# Editing an antibody Fv against a glutaredoxin domain

The target is a glutaredoxin domain-containing protein from Bacillales.

Target sequence: MKVQMLTKDGCPKCTQLKMFLEMGLGDKYKEDIEVIHKAEKPEKYDELVALHSLQTAPVLICGDEVLMNTDPMKAEEFLRTRLGK

Starting design: VH: DVQLQESGPSLVKPSQTLSLTCSVTGDSISSDYWSWIRKFPGNRLEYMGYVHDETDINYNPSLKSRISITRDTSKNQYYLDLNSVTTEDTATYYCANNMFDYWGQGTLVTVSA VL: DIVLTQSPATLSVTPGNSVSLSCRASQSVGVVLHWYQQKSHESPRLLIKYASVRMSGIPSRFRGRGRGTRFRLSINSVETEDFGMYFCQQDNWDFSTFGGGTKLEIK

Predicted complex (target, then binder):
Amino acid sequence: MKVQMLTKDGCPKCTQLKMFLEMGLGDKYKEDIEVIHKAEKPEKYDELVALHSLQTAPVLICGDEVLMNTDPMKAEEFLRTRLGK
Amino acid sequence: DVQLQESGPSLVKPSQTLSLTCSVTGDSISSDYWSWIRKFPGNRLEYMGYVHDETDINYNPSLKSRISITRDTSKNQYYLDLNSVTTEDTATYYCANNMFDYWGQGTLVTVSA
Amino acid sequence: DIVLTQSPATLSVTPGNSVSLSCRASQSVGVVLHWYQQKSHESPRLLIKYASVRMSGIPSRFRGRGRGTRFRLSINSVETEDFGMYFCQQDNWDFSTFGGGTKLEIK
Repeated sequence: MKVQMLTKDGCPKCTQLKMFLEMGLGDKYKEDIEVIHKAEKPEKYDELVALHSLQTAPVLICGDEVLMNTDPMKAEEFLRTRLGK
Repeated sequence: DVQLQESGPSLVKPSQTLSLTCSVTGDSISSDYWSWIRKFPGNRLEYMGYVHDETDINYNPSLKSRISITRDTSKNQYYLDLNSVTTEDTATYYCANNMFDYWGQGTLVTVSA
Repeated sequence: DIVLTQSPATLSVTPGNSVSLSCRASQSVGVVLHWYQQKSHESPRLLIKYASVRMSGIPSRFRGRGRGTRFRLSINSVETEDFGMYFCQQDNWDFSTFGGGTKLEIK
């Protein structure tokens, strides 16, 4: 999986991004995204937060590139341009 | 089962502040984004803005100088304040959740001398 | 600013016939376009989310399609309860706009 998505409970934008990826994009990128949920993978989550100096969720990460403003148009552009689909 | 209800005055004088309350039941307001929308005479809808918390608020640019959207999680309510109203602010005001699948019933606010 | 232009402004139809409502965006909104119905003295009712996803409880005669700048709402075999206003909305989370609406009325 080439893209990592940091997510957590109690996060309305996390829920919105998940719903957009599922409903708006029809799960087109489901197999390309590793979901890193704070409650399920706390050590990996905290590692990525420290590595990229993250202050919010959700976040999309592709290698060294980070998208912190994950509104639907920016999220689709980030995924399409980096995954070539 | 989420329900939203608008409350506030139905008549406001020009130059005053229009203040409305949205009361939410069936969910905590801290778990979502909450919006205000208004419908003018003639059926035009205008998105006014949203609140999530003190660092995540956004307003329609056309209203940004006059609008404030705030919340009180202890009362499970969020609020609209619109300053310096004119008769052109006469509209039905709605509150709604982030996904716009839950709306309040709407409250008509008339701005008149 | 993203402007949504709905056409026609009014559409008269005999129940049983089918109609198609148009919404055009001034710039691409991808699939982030939603459709609402509003009857007199009621709140807006979300019909279609993300251009084509019908909400729970919405009859299958409502069908949305489109991507980018051109979107349509089809109502197959219009029923008497379908008359009212229809609005499209683009929703970029931070800045949302509505179309001017189409009034669906009995012919």

Numbering is sequential along each chain. Every structure and outcome here is computed, and no affinity has been measured.

The starting Fv sits against a helical stretch of the target. Heavy Y33 and H52 cover target P12, heavy N98 hydrogen-bonds to target Q16, and heavy M99 meets target M19. Light Y50 lies over target F20, M23 and G24, flanked by light V31 and V53. Light W93 bridges from this stretch to the target's T70–P72 segment.

Each trial is compared with the parent sequence, the best design so far. Edits are carried forward only when they yield a new parent.

## Trial 1

Heavy S31A + heavy Y33F + light Y50H alters a serine grazing target P12 and two tyrosines, one on target P12 and K13, the other on F20, M23 and G24.

The model suggests that these edits leave affinity far lower than before. No reliable pose emerges. Histidine may be too small and polar for that hydrophobic patch, but its effect is not isolated.

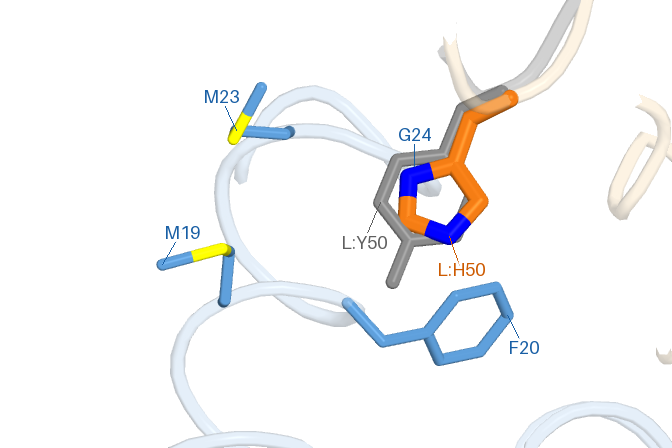
Light Y50H overlaid on the parent pose near target M19, F20, M23 and G24, with the old side chain gray, the new one orange and the target blue. Throughout, dashed lines are the polar contacts of just the one model drawn; only those that persist from model to model count as bonds in the text.

## Trial 2

Heavy E54D shortens a CDR-H2 acid that has no consistent contact with the target.

Our model estimates that this diminishes binding. The aspartate makes no lasting contact either, while light W93 loses target T70. The contacts do not explain this distant effect.

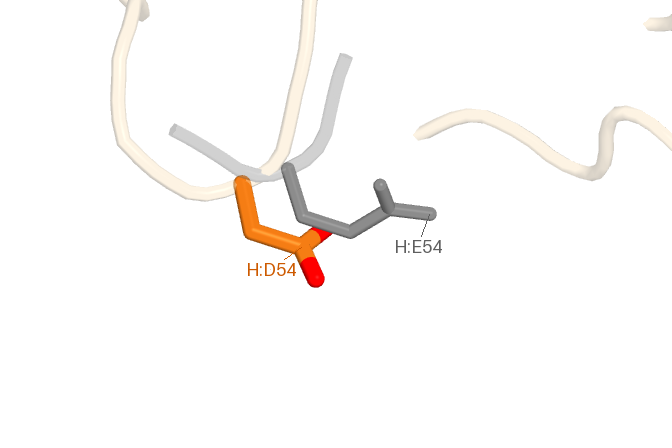
Heavy E54D, with no target residue close enough to draw.

## Trial 3

Heavy D56E + light V32I + light Y50I lengthens an acid skimming target K13, enlarges a valine on target P72, and replaces the ring over target F20, M23 and G24.

With these installed, the binder is predicted to be far inferior, and its placement is uncertain. Branched isoleucine may be a poor substitute for a flat ring, though any of the edits could contribute.

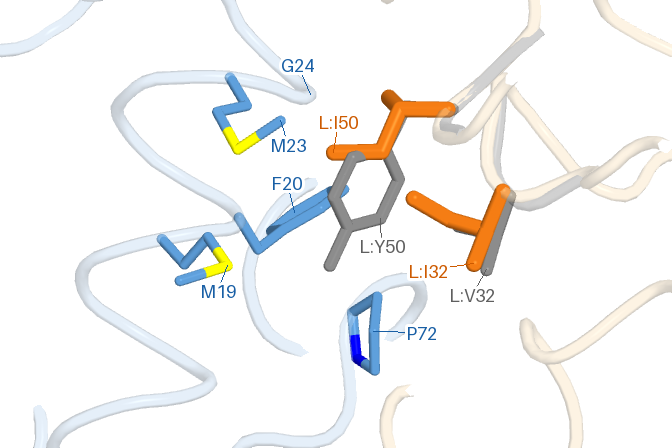
Light Y50I and V32I overlaid on the parent pose near target F20, M23, G24 and P72.

## Trial 4

Heavy Y33N + light Y50I + light W93Y changes the aromatics on target P12 and K13, on F20, M23 and G24, and on Q16, L17 and T70–P72, respectively.

The model suggests much lower affinity and finds no dependable pose. Every replacement is smaller, so lost packing surface is a plausible cause.

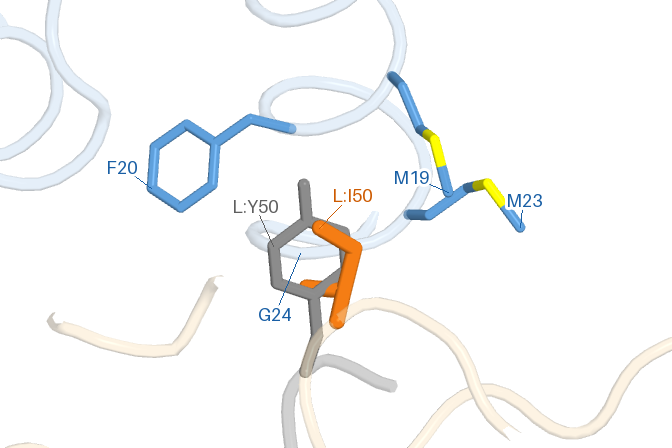
Light Y50I near target M19, F20, M23 and G24.

## Trial 5

Heavy D56I puts a hydrocarbon in place of the acid at the edge of target K13.

Our model estimates sharply diminished binding, with no trustworthy pose. Since this edit stands alone, the aspartate matters more than its light contact implies, perhaps by complementing the lysine's positive charge.

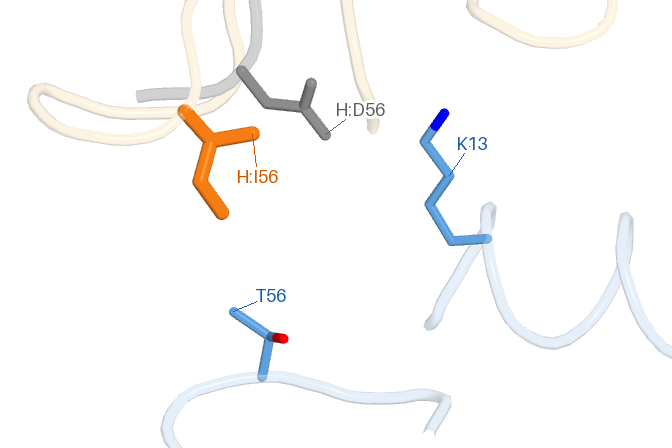
Heavy D56I near target K13 and T56.

## Trial 6

Heavy S31A + light N92Y + light W93Y changes the serine beside target P12, an asparagine brushing target D71–M73, and the bridging tryptophan.

With these in place, the binder is expected to be far inferior and cannot be positioned reliably. Tyrosine may crowd light position 92 or fail to span the gap at 93.

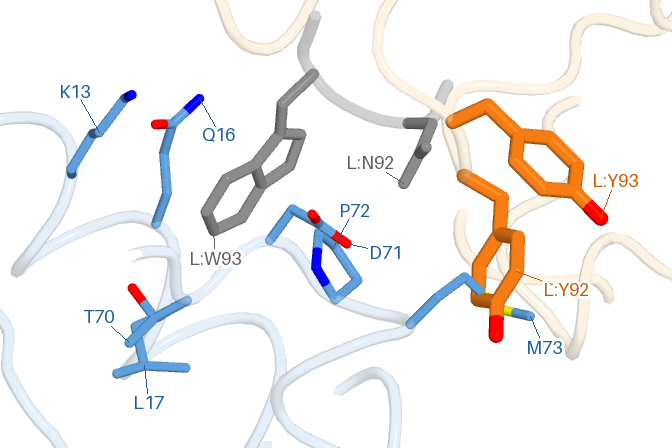
Light W93Y and N92Y overlaid on the parent pose near target Q16, L17 and T70–M73.

## Trial 7

Heavy N98D + light G30T + light Y50I alters the hydrogen-bond partner of target Q16, a glycine close to target M73, and the ring on target F20, M23 and G24.

The model suggests that affinity falls steeply, and the pose is unresolved. Aspartate lacks asparagine's hydrogen-bond donor and threonine restricts the backbone, but neither can be judged apart from the lost ring.

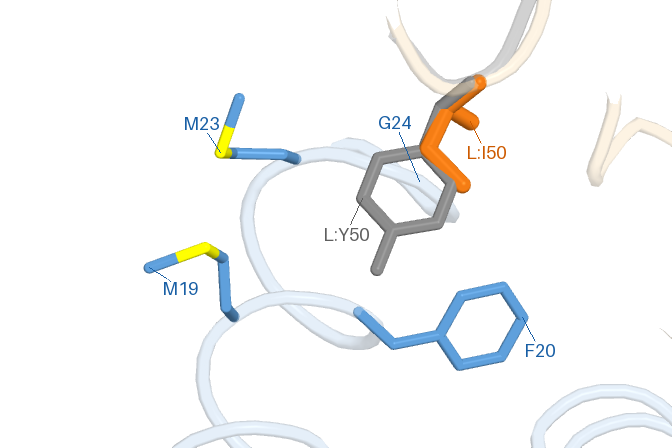
Light Y50I overlaid on the parent pose near target M19, F20, M23 and G24.

## Trial 8

Heavy Y50W + light Y50I + light W93T enlarges a heavy-chain tyrosine grazing target K13 and replaces the light-chain rings centered on target F20 and on L17 and P72.

Our model estimates greatly diminished binding and offers no convincing pose. Threonine probably cannot fill the tryptophan's space, although the edits' effects are entangled.

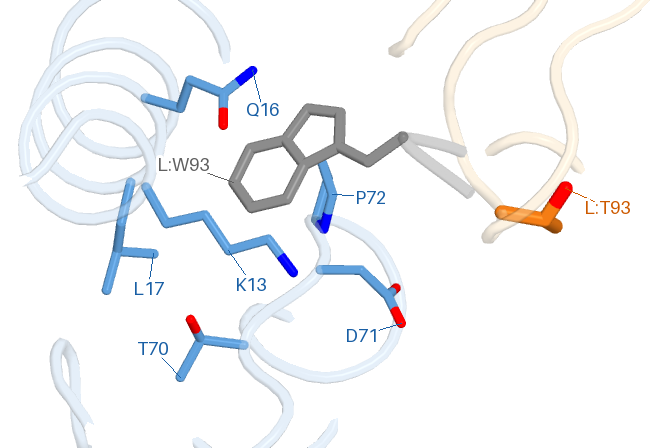
Light W93T overlaid on the parent pose near target Q16, L17 and T70–P72.

## Trial 9

Light Y50L changes only the tyrosine covering target F20, M23 and G24.

With leucine installed, the binder is predicted to be far inferior, without a well-defined pose. Hydrophobicity alone appears insufficient here. Glycine leaves a shallow spot on a helix, which a broad, flat ring probably covers better.

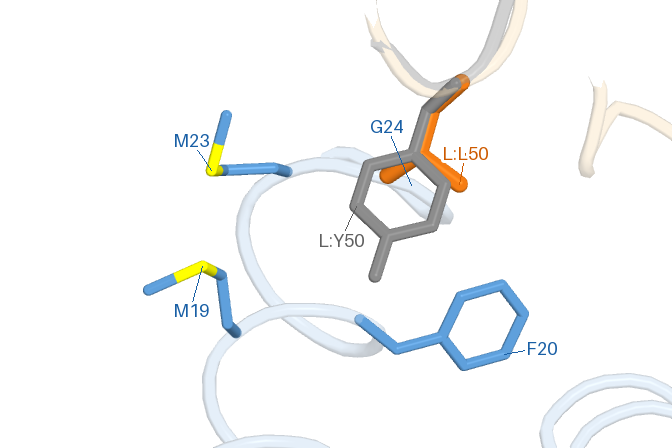
Light Y50L overlaid on the parent pose near target M19, F20, M23 and G24.

## Trial 10

Light N92K places a long, positive side chain where asparagine brushes target D71, P72 and M73.

The model suggests that this leaves affinity far lower, with no secure pose. The nearby target acid brings no apparent benefit. Perhaps the compact asparagine helps shape the loop that presents light W93.

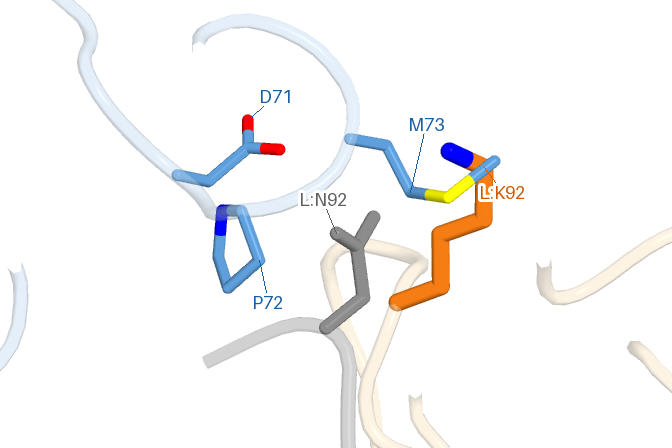
Light N92K overlaid on the parent pose near target D71, P72 and M73.

## Trial 11

Heavy D32V + heavy Y33G + light Y50W replaces an acid skimming target P12, removes the ring on target P12 and K13, and enlarges the one on F20, M23 and G24.

Our model estimates that this boosts binding, making it the new parent sequence. The pose shifts. Light W50 also reaches target M19, and the heavy V32 backbone hydrogen-bonds to target Q16. Heavy H52 gains target K13 and a bond to Q16, while heavy N98 loses its own. Glycine may make room for this rearrangement, but no edit can take sole credit.

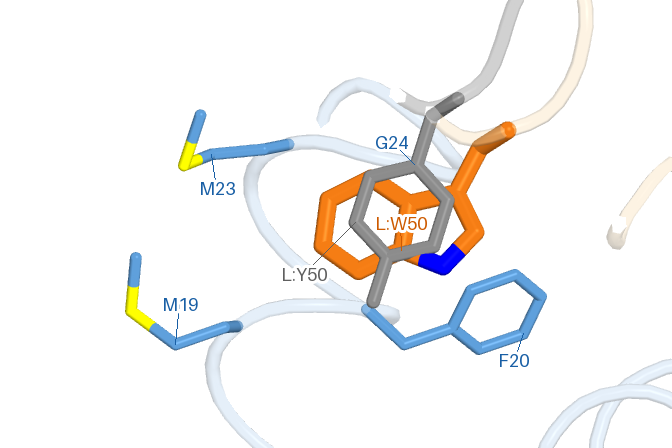
Light Y50W against target M19, F20, M23 and G24.

## Trial 12

Heavy S31R + heavy N98L + light W50Y changes residues lightly touching target P12 and T15, and target Q16, along with the tryptophan over M19, F20, M23 and G24.

With these installed, the binder is predicted to be inferior. The pose moves: heavy L98 packs against target P12 and Q16, heavy R31 finds no stable partner, and light Y50 covers the same patch. Heavy H52 loses its Q16 bond and heavy D56 its salt bridge to target K13, possibly outweighing the added packing.

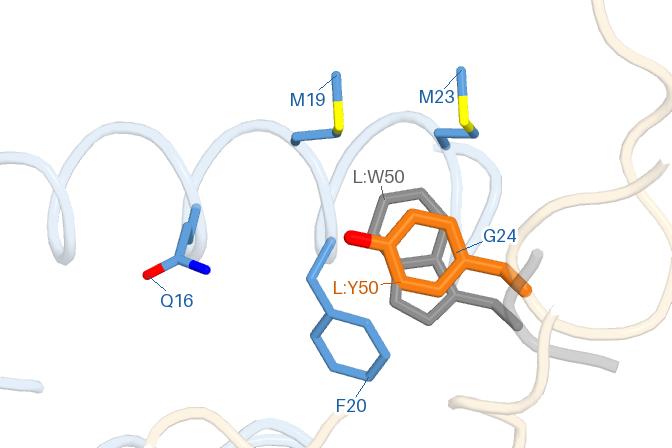
Light W50Y near target Q16, M19, F20, M23 and G24.

## Trial 13

Heavy I57P + heavy M99L + light W50Y alters an isoleucine with no regular target contact, the methionine on target Q16 and M19, and the tryptophan centered on target F20.

The model suggests lower affinity than before. Heavy L99 trades target Q16 for T15, light V31 loses target F20, and the heavy D56 salt bridge disappears. Proline makes no steady contact but may distort the loop beside that acid.

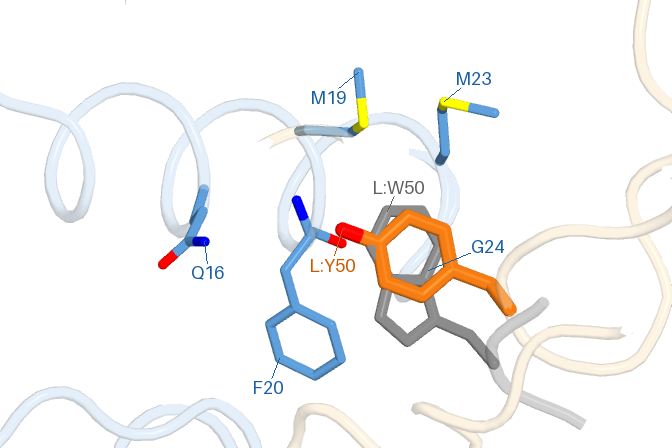
Light W50Y beside target Q16, M19, F20, M23 and G24.

## Trial 14

Heavy S31R + heavy G33R + light W50Y puts arginines at two positions grazing target P12 and returns tyrosine to the patch around target F20.

Our model estimates boosted binding, and this becomes the parent sequence. In a shifted pose, heavy R31 skims target G10–P12, and heavy R33 packs against P12 and K13 despite the like charge. Light D94 now forms the salt bridge to K13 in place of heavy D56, and light W93 gains target L17 and F20. Heavy H52 loses its K13 and Q16 contacts.

This variant differs from trial 12 only at heavy 33 and 98, so its predicted advantage over that design reflects R33, the retained N98, or both.

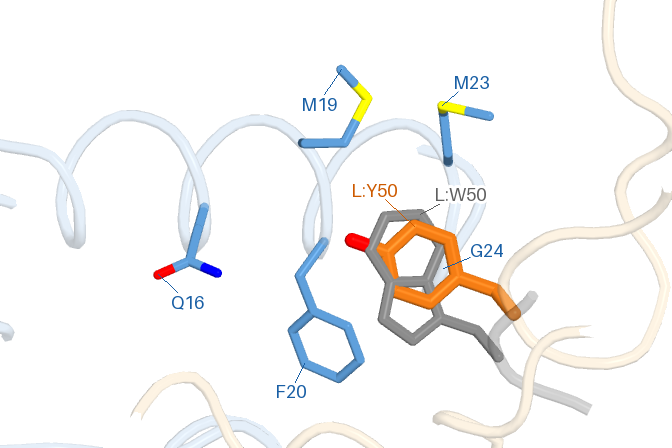
Light W50Y with target Q16, M19, F20, M23 and G24.

## Trial 15

Heavy R33F + light V31L + light Y50F replaces the arginine on target P12 and K13, enlarges a valine brushing target F20 and G24, and removes the neighboring tyrosine's hydroxyl.

With these in place, the binder is expected to be far inferior. Light F50 keeps the patch, but heavy F33 holds only P12. Light W93 exchanges target Q16, L17 and F20 for M73, and light D94 approaches the like-charged target D71. These changes probably outweigh a new bond from light N92 to the M73 backbone.

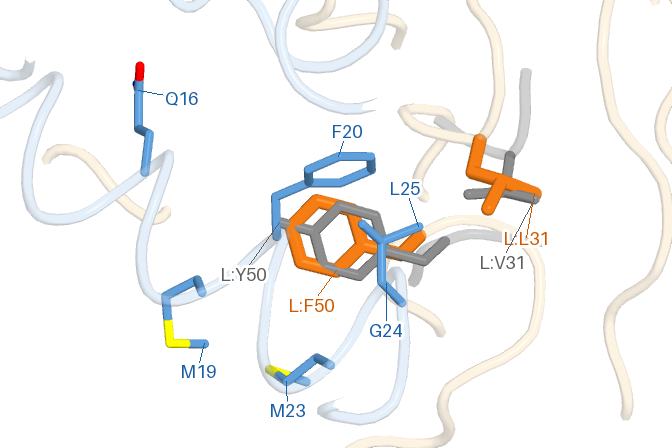
Light Y50F and V31L near target M19, F20, M23, G24 and L25.

## Trial 16

Heavy D56W + light S28D + light D94N changes residues at the fringes of target P12 and M73 and neutralizes the salt-bridge partner of target K13.

The model suggests far lower affinity and gives no credible pose. Removing acids around that lysine is a likely cause, though the added bulk or new charge could also hurt.

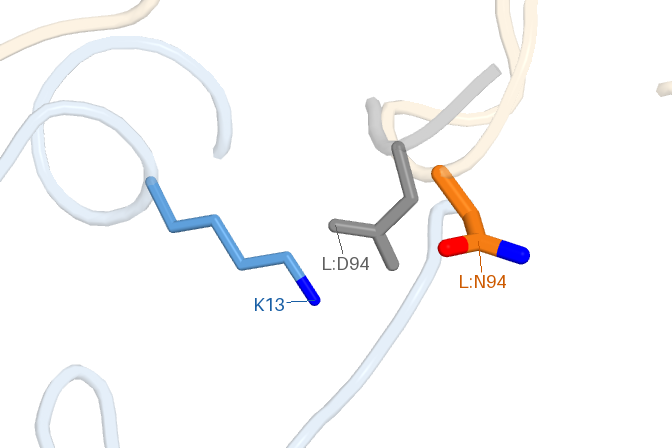
Light D94N overlaid on the parent pose near target K13.

## Trial 17

Light N92L swaps the amide beside target D71 and P72 for a hydrophobic group.

Our model estimates strongly diminished binding. Leucine packs against target P72 and M73, and heavy R33 gains a bond to target Q16, but light W93 loses target F20. As with lysine, replacing this asparagine may disturb how the tryptophan sits.

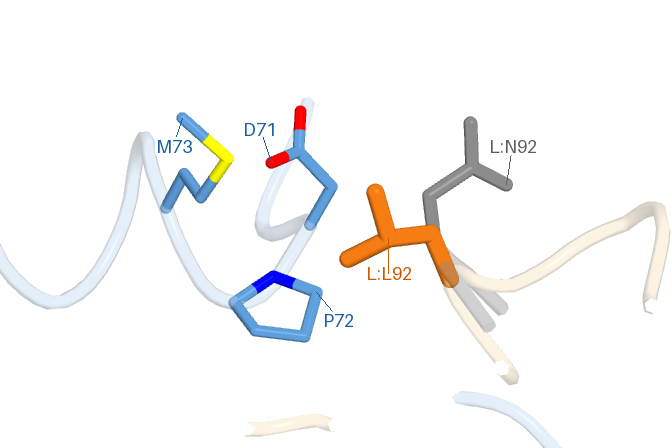
Light N92L against target D71, P72 and M73.

## Trial 18

Heavy V32D restores aspartate where valine only grazes target P12.

With it installed, the binder is predicted to be superior, and the edit is kept. The aspartate also just grazes P12, but heavy N98 regains its packing and hydrogen bond with target Q16. The benefit is probably indirect, perhaps through loop positioning or by offsetting the flanking arginines.

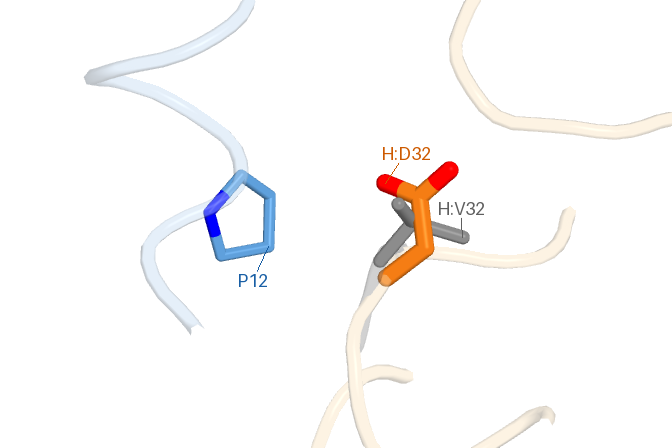
Heavy V32D near target P12.

## The resulting design

Trial 18 gives the best design overall, with a confidently modelled interface and predicted binding far better than the start. Its only net edits are heavy S31R + heavy Y33R.

Final design: VH: DVQLQESGPSLVKPSQTLSLTCSVTGDSISRDRWSWIRKFPGNRLEYMGYVHDETDINYNPSLKSRISITRDTSKNQYYLDLNSVTTEDTATYYCANNMFDYWGQGTLVTVSA VL: DIVLTQSPATLSVTPGNSVSLSCRASQSVGVVLHWYQQKSHESPRLLIKYASVRMSGIPSRFRGRGRGTRFRLSINSVETEDFGMYFCQQDNWDFSTFGGGTKLEIK

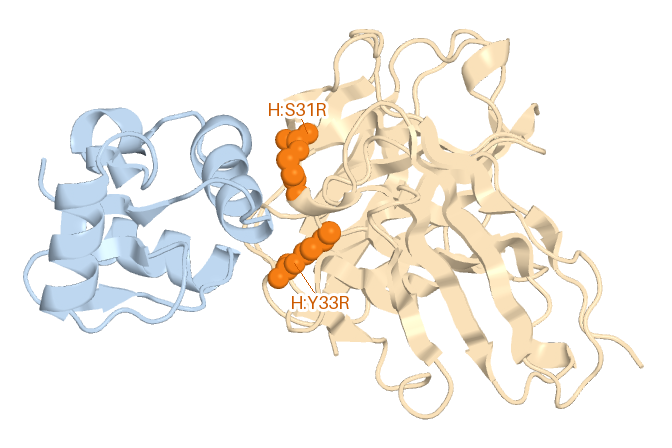
The final complex, with the target pale blue, the binder pale orange and side chains differing from the start as orange spheres.

## What this target wants

The predictions favor a broad aromatic at light 50 over target M19, F20, M23 and G24. Tryptophan appears in an improved design, and the final tyrosine also hydrogen-bonds to the F20 backbone. They favor keeping light W93 between target L17, F20 and P72, although it was never edited alone. Light V31, V32 and V53 and heavy M99 supply the surrounding hydrophobic packing.

Target Q16 suits a hydrogen-bonding partner such as heavy N98, and target K13 an acid, finally light D94. Heavy H52 and R33 cover target P12, with aspartate preferred to valine at heavy 32.

The predictions discourage aliphatic residues at light 50, lysine or leucine at light 92, isoleucine at heavy 56 and shortening heavy E54. Even positions with little direct contact can be costly to change.